The target is a thioesterase from Neisseria.

Target sequence: MRRIIVAVPDDILFATQMAVQIGDINYGRHLANDAVLRLCHETRMRWLKQQDWSELDAGGAGLIMADSAVQYLAQAHHGDDLRIDMGAADVGKSGFTLLYHLIREPDEKSIARVQTRMVCFDYAAQRVCRLPEPLKAVLEAV

Starting minibinder sequence: GDDDERFEFEVTLPRDQAYLLGHLLQAISDMYEFDDDNEIVIRITRLDLNPFAKIVKFKIIIEFR

A model of the two together, with the target as the first chain:
């Protein structure tokens, strides 16, 4: 595979807002690389909670993250307000991709683009499993 | 200029030390300034999906653009 492409979501499945906290800042006084993934994780958790789900039980299966890619476009600083737009892509038999776009408000500066490959996991059986129908329905409702 | 660089490597860690990968990513970001004209892309792929494995392996790709 040549150059990594991280897309922005076309259809927004979920959007939320977060302020950059002091714990999100590295020693260079800007948003840490690992903090970007933590903000995306929080976004995903909020979306799941909206369905009364969790990463241990998202419509009947657990979710694990098999792959992540982050494109860092601009710095964000303590106290910045971010909007995070999240959408789904590449819905398959046992997994799906979530796309995230981190945007600083009010200037709408693009801060980062993120994708995470999520795989359904049956914790009781300790193996990868297929998407439960409730989860598939939410991911494909456009 | 437009001198893109790409690094690709694997990391093997005991599961209880996987948090160290986060510190590596932070250090890379601190050493490289980016703005509208420059960007960093970091991709981390788990090479096995067993969440109970005592040894975890990752493929890491870093692109400086």
């Amino acid at each position: 595979m040549r150059r990594i492409i991280v897309a922005v979501p076309d259809d927004i499945l979920f959007a939320t807002q977060m302020a950059v906290q002091i714990g999100d800042i590295n020693y260079g006084r800007h948003l840490a690389n690992d903090a970007v993934l933590r903000l995306c994780h929080e976004t995903r958790m909020r979306w799941l909670k909206q369905q009364d789900w969790s990463e241990l039980d998202a419509g009947g299966a657990g979710l694990i993250m098999a792959d992540s890619a982050v494109q860092y476009l601009a710095q964000a600083h303590h106290g910045d307000d971010l909007r995070i737009d999240m959408g789904a892509a590449d819905v398959g038999k046992s997994g799906f991709t979530l796309l995230y776009h981190l945007i600083r408000e009010p200037d709408e500066k693009s801060i980062a683009r993120v994708q995470t490959r999520m795989v359904c996991f049956d914790y009781a059986a300790q193996r990868v499993c297929r998407l439960p129908e409730p989860l598939k329905a939410v991911l494909e409702a456009v | 200029g437009d001198d893109d660089e790409r690094f690709e490597f694997e990391v093997t860690l005991p599961r209880d030390q996987a948090y160290l990968l986060g510190h590596l990513l932070q250090a890379i970001s601190d050493m490289y300034e980016f703005d509208d004209d420059n960007e960093i892309v970091i991709r981390i792929t788990r090479l096995d999906l067993n969440p109970f494995a005592k040894i975890v392996k990752f493929k890491i790709i870093i692109e400086f653009r």

All structures and binding effects described here are computed, not measured.

## Round 1: H23K and S29T

What happens when the binder's first helix takes the mutations H23K and S29T? H23 has no stable contact with the target, while S29 rests against target N33.

The pair ranks better and becomes the working design. T29 still rests against N33 and K23 finds no lasting partner, so the contacts leave the gain unexplained.

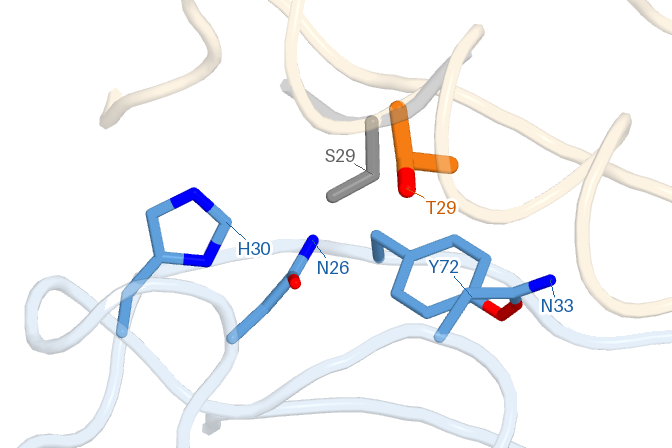
S29T beside target N26, H30, N33 and Y72, with the old side chain gray, the new one orange and target residues blue. Each close-up shows one of several predicted models, with close polar atoms joined by dashes; the text goes by what most predictions agree on, which may be fewer bonds.

## Round 2: Q26G and R46T

Binder Q26 hydrogen-bonds to target N26 and touches A32, while binder R46 lies against target A66, backbone bonded to backbone. What do Q26G and R46T do?

The ranking hardly moves, and neither is kept. G26 only grazes the target, but T46 preserves both contacts with A66. A backbone hydrogen bond needs no particular side chain, which may explain the tolerance at 46.

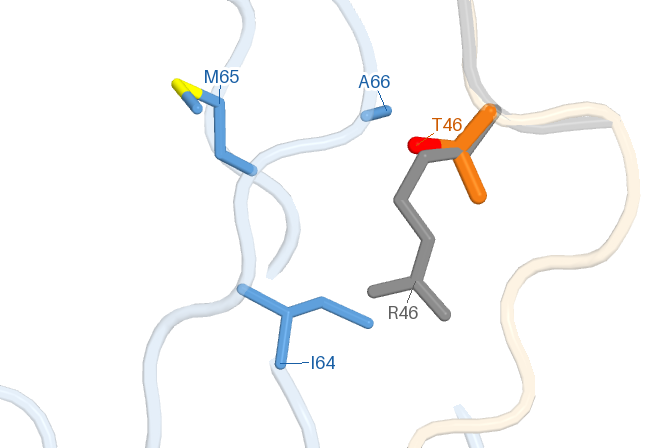
R46T beside target I64, M65 and A66.

## Round 3: G22H

G22, in the binder's helix, makes no lasting target contact. Does giving it a side chain with G22H matter?

It does: the design ranks better, and H22 stays. The histidine lies against target D34, while binder Q26 and T29 gain hydrogen bonds to target N33. The added ring probably helps seat the helix.

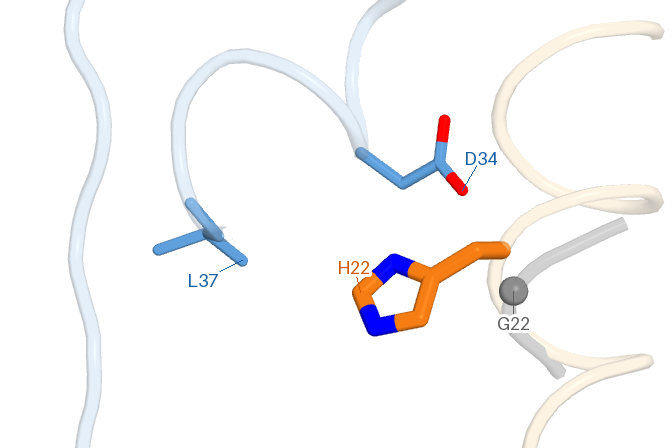
G22H beside target D34 and L37.

## Round 4: F34L and I61F

How do F34L and I61F fare? Binder loop residue F34 covers target Y72 through Q75, and I61, in the third strand, touches target I4.

They rank about level with the working design and are set aside. L34 retains all its partners but L73, and F61 still meets I4, although binder E63 loses target R3 and I4. A ring seems optional at 34.

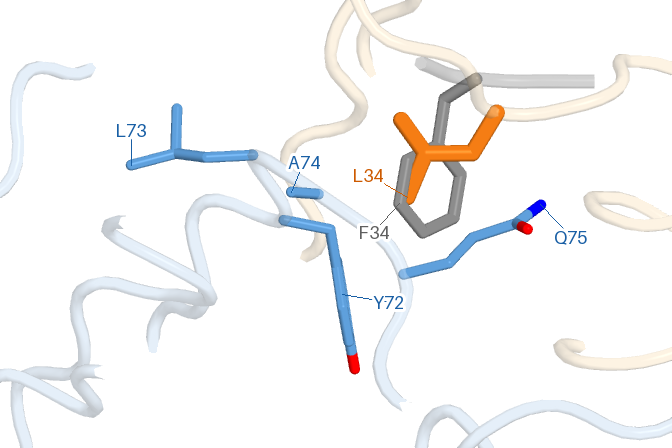
F34L beside target Y72, L73, A74 and Q75.

## Round 5: R65N

The binder's last residue, R65, lies against target R3 despite their shared positive charge, and hydrogen-bonds to the backbone of target I4. What follows from neutralizing it with R65N?

The design ranks worse, so R65 remains. N65 hydrogen-bonds to R3 but loses the packing and the bond to I4. Arginine's reach apparently outweighs the repulsion.

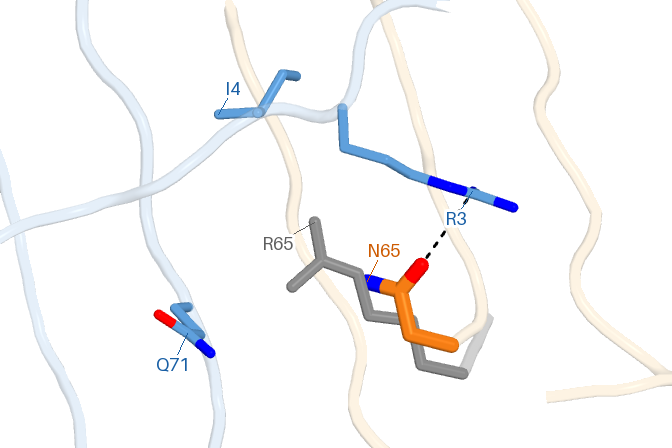
R65N beside target R3, I4 and Q71.

## Round 6: R6Q and F52I

What about R6Q with F52I? R6, in the binder's first strand, brushes target R2, while loop residue F52 nestles against target F121, Y123 and Q126.

This pair ranks worse and is dropped. Q6 meets target M1 and bonds to the backbone of R2, but I52 only skims Q126. Losing the aromatic cluster is a plausible cause, though binder H22 also leaves target D34.

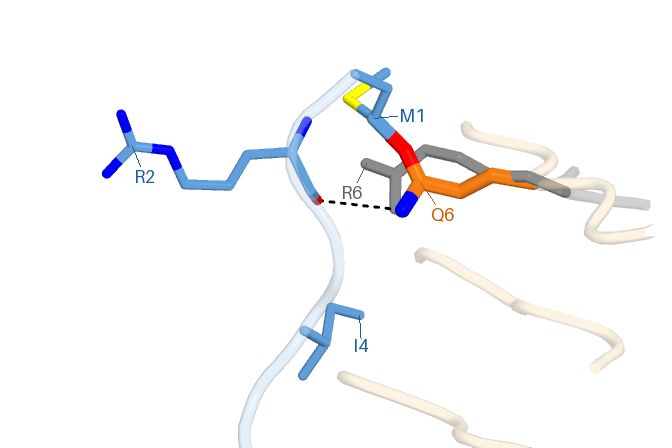
R6Q beside target M1, R2 and I4.

## Round 7: E39R and R65E

Binder loop residue E39 hydrogen-bonds to target Q71 and touches L73; binder R65 holds target R3 and I4. What if E39R and R65E reverse both charges?

The swap ranks worse and is discarded. E65 forms a salt bridge with R3 but gives up the I4 backbone, and R39 keeps only L73. The bridge seemingly cannot repay the lost hydrogen bonds.

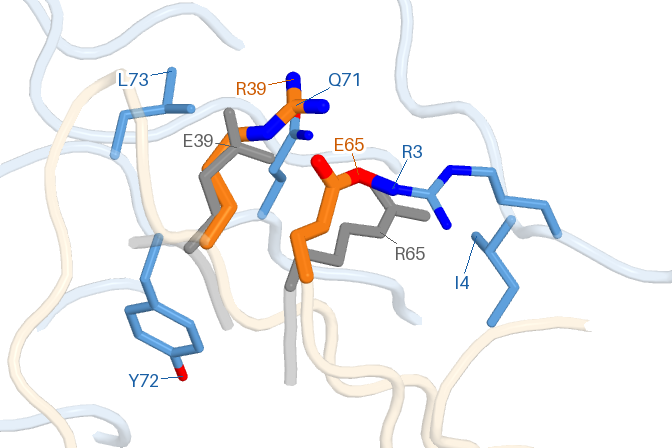
E39R and R65E with target R3, I4, Q71, Y72 and L73.

## Round 8: N38I

Does N38I matter, at a binder loop position that only grazes target L73?

The ranking is essentially unchanged, and N38 stays. I38 finds no stable partner, and binder F34 slips off target L73 and A74. Position 38 appears peripheral to the interface.

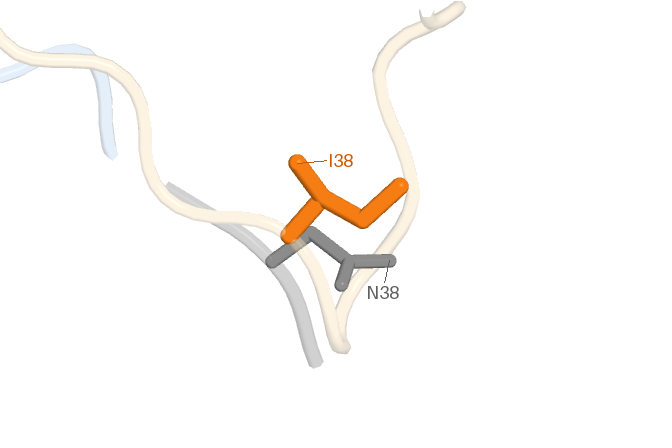
N38I, with no target residue near enough to draw.

## Round 9: E39A

What happens when E39A alone trims the side chain that bonds to target Q71 and leans on L73?

Alanine ranks worse and is not kept. It touches Q71, but a methyl group cannot hydrogen-bond, and the bond from binder T29 to target N33 also disappears. This suggests that Q71 favors a polar partner.

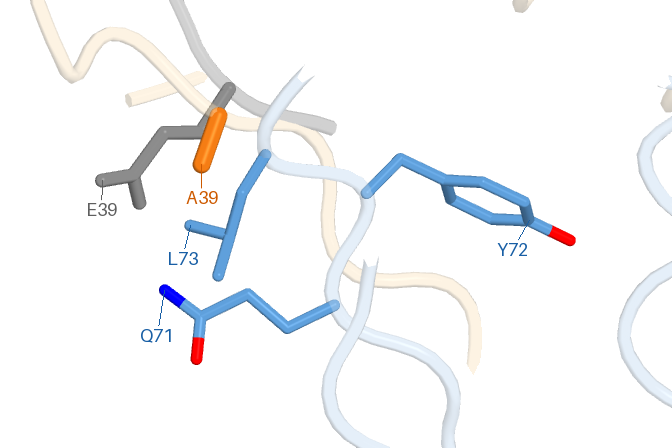
E39A beside target Q71, Y72 and L73.

## Round 10: Q26Y and L49R

Binder Q26 touches target N26 and N33, bonding to the latter's backbone, and loop residue L49 sits against target A66 and V119. Where do Q26Y and L49R lead?

The design ranks far worse, and both are rejected. Y26 spreads across target N33, D34, L37 and Y72 without the backbone bond, while R49 loses stable contact. A charge probably suits leucine's nonpolar site poorly, but the bulky tyrosine may share the blame.

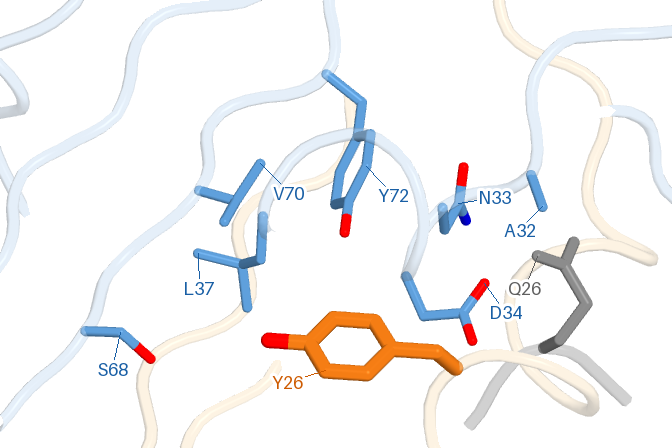
Q26Y beside target A32, N33, D34, L37, S68, V70 and Y72.

## Round 11: H22R, D36W, F52L and R65E

What comes of combining H22R, D36W, F52L and R65E? H22 touches target D34, loop residue D36 forms a salt bridge with target K109, F52 meets the aromatic patch, and R65 holds target R3 and I4.

Together they rank worse, leaving the working design unchanged. R22 keeps D34, and W36 trades its bridge for a broad surface including target L31, Y72 and I111. However, L52 retains only target Q126, and E65 scarcely reaches R3. These losses may outweigh tryptophan's new contacts.

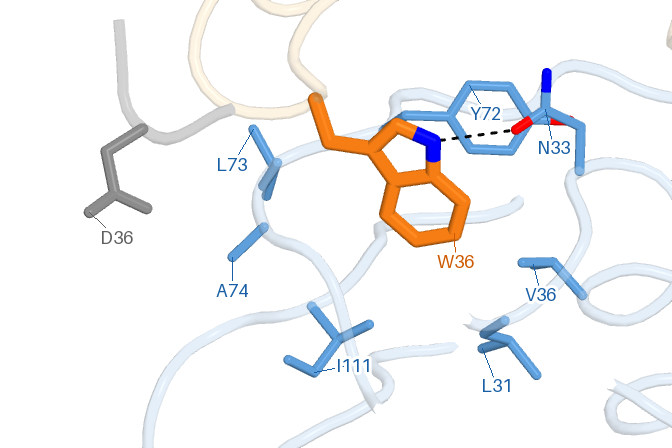
D36W near target L31, N33, V36, Y72 and I111, with the old binder laid onto the new pose.

## Round 12: Q26E and T45I

Binder Q26 contacts target N26 and N33, and T45, in the second strand, hydrogen-bonds to target D67. How do Q26E and T45I compare?

They rank worse and are left behind. E26 touches target N26 and A32 but sits near negatively charged D34, while I45 has no hydroxyl to offer D67. Either could account for the decline.

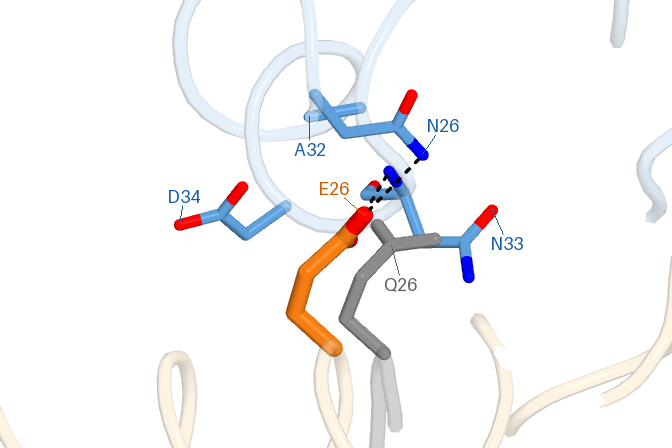
Q26E beside target N26, A32, N33 and D34.

## Round 13: D2E, Q26E, F34V and I40M

And if Q26E comes with D2E, F34V and I40M? Q26 contacts target N26 and N33, D2 has no stable partner, F34 covers target Y72 through Q75, and second-strand I40 touches Y72 and pairs with its backbone.

This combination ranks better, and all four enter the working design. E26 now hydrogen-bonds to N26 and the N33 backbone, despite nearby target D34. V34 gives up Q75, M40 preserves the Y72 contacts, and E2 stays free. No single mutation can take the credit, but T45I now looks the likelier problem in the previous round.

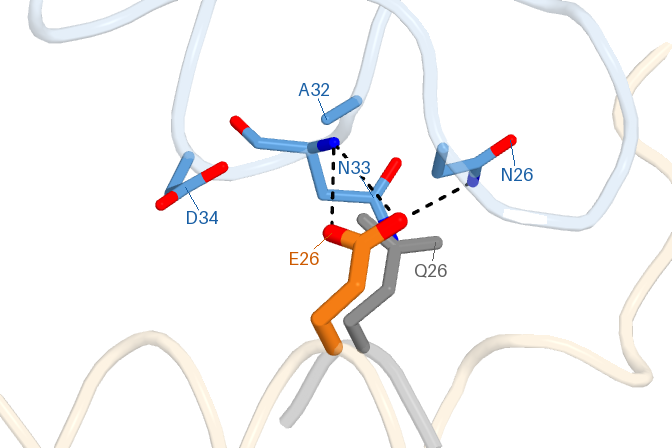
Q26E among target N26, A32, N33 and D34.

## Round 14: R46T

What does R46T do alone, where arginine touches target A66 and pairs with its backbone?

It ranks about the same, so R46 stays. T46 loses the packing but keeps the backbone bond, apparently the contact that matters here.

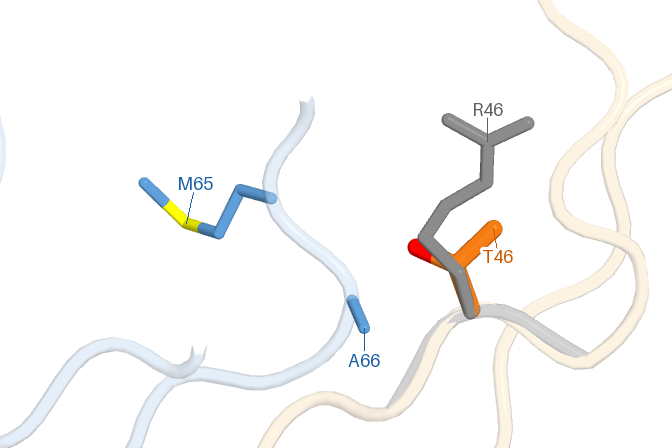
R46T beside target M65 and A66.

## Round 15: E39L and F52Q

Binder E39 contacts target Q71 and L73, and F52 meets target F121, Y123 and Q126. What if E39L makes the first nonpolar and F52Q makes the second polar?

The result ranks worse, and neither is adopted. L39 merely brushes target Y72, and Q52 hardly reaches Q126. Both losses probably count, as every replacement so far at either position has accompanied a decline.

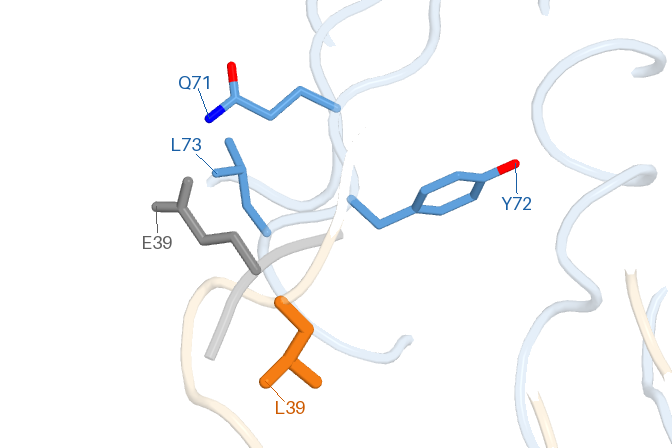
E39L beside target Q71, Y72 and L73.

## Round 16: E26G and R46I

How does the design respond to E26G and R46I? E26 bonds to target N26 and N33 close to D34, and R46 pairs with target A66.

The ranking holds roughly steady, and the working design stands. I46 keeps the backbone bond. G26 makes only faint contact, but binder D30 picks up a hydrogen bond to N26, which may compensate.

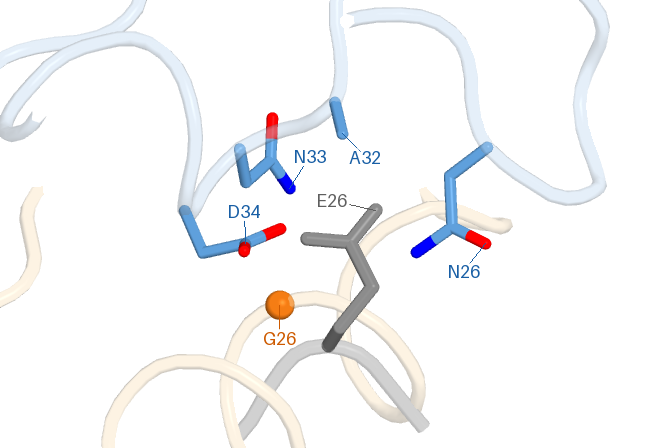
E26G beside target N26, A32, N33 and D34.

## Round 17: R6V and E39D

Binder R6 now touches target M1 and bonds to the R2 backbone, while E39 contacts target Q71 and L73. What comes of shortening both with R6V and E39D?

The pair ranks better and is kept. V6 retains only M1, and D39 only the Q71 hydrogen bond. Preserving that bond may distinguish aspartate from the other replacements at 39, but the contacts do not explain the gain, and neither mutation is tested alone.

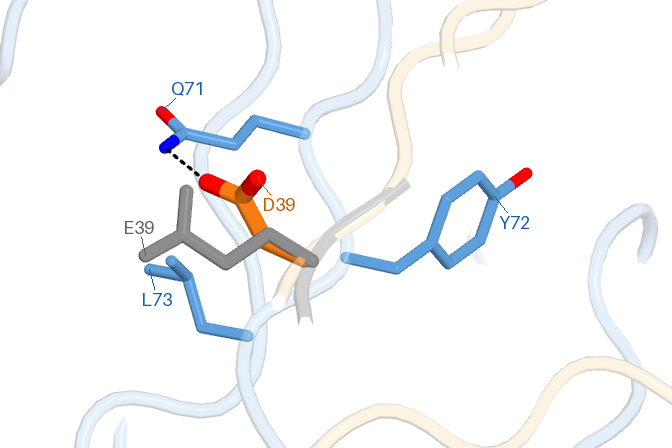
E39D beside target Q71, Y72 and L73.

## The final design

The best design overall is: GEDDEVFEFEVTLPRDQAYLLHKLLEAITDMYEVDDDNDMVIRITRLDLNPFAKIVKFKIIIEFR

It carries D2E, R6V, G22H, H23K, Q26E, S29T, F34V, E39D and I40M. It ranks far better than the start, and its interface is predicted with confidence.

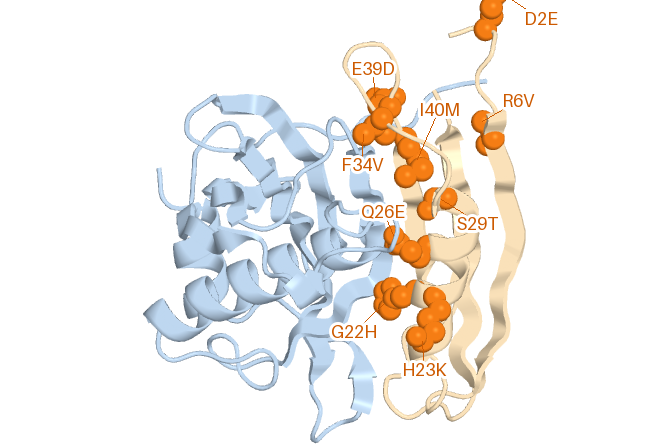
The final complex, with the target pale blue, the binder pale orange and side chains that differ from the start as orange spheres.

## What this target wants

The predictions favor a binder strand whose positions 40, 42, 44 and 46 pair with the backbone of target Y72, V70, S68 and A66, with latitude in the side chain at 46. Alongside, they favor an acidic residue at 39 that hydrogen-bonds to target Q71, and probably a hydroxyl at 45 for target D67.

On the binder's helix, histidine at 22 is favored against target D34, while 26 accommodates glutamine, glutamate or glycine. Position 34 accepts smaller nonpolar residues, and arginine at 65 reaches the target I4 backbone. Evidence from combined mutations also supports leucine at 49 against target A66 and V119, and an aromatic ring at 52 against target F121 and Y123.

For predicted binding, avoid losing the Q71 hydrogen bond, removing the ring at 52, combining a charge at 49 with tyrosine at 26, or replacing R65 merely to relieve a like charge.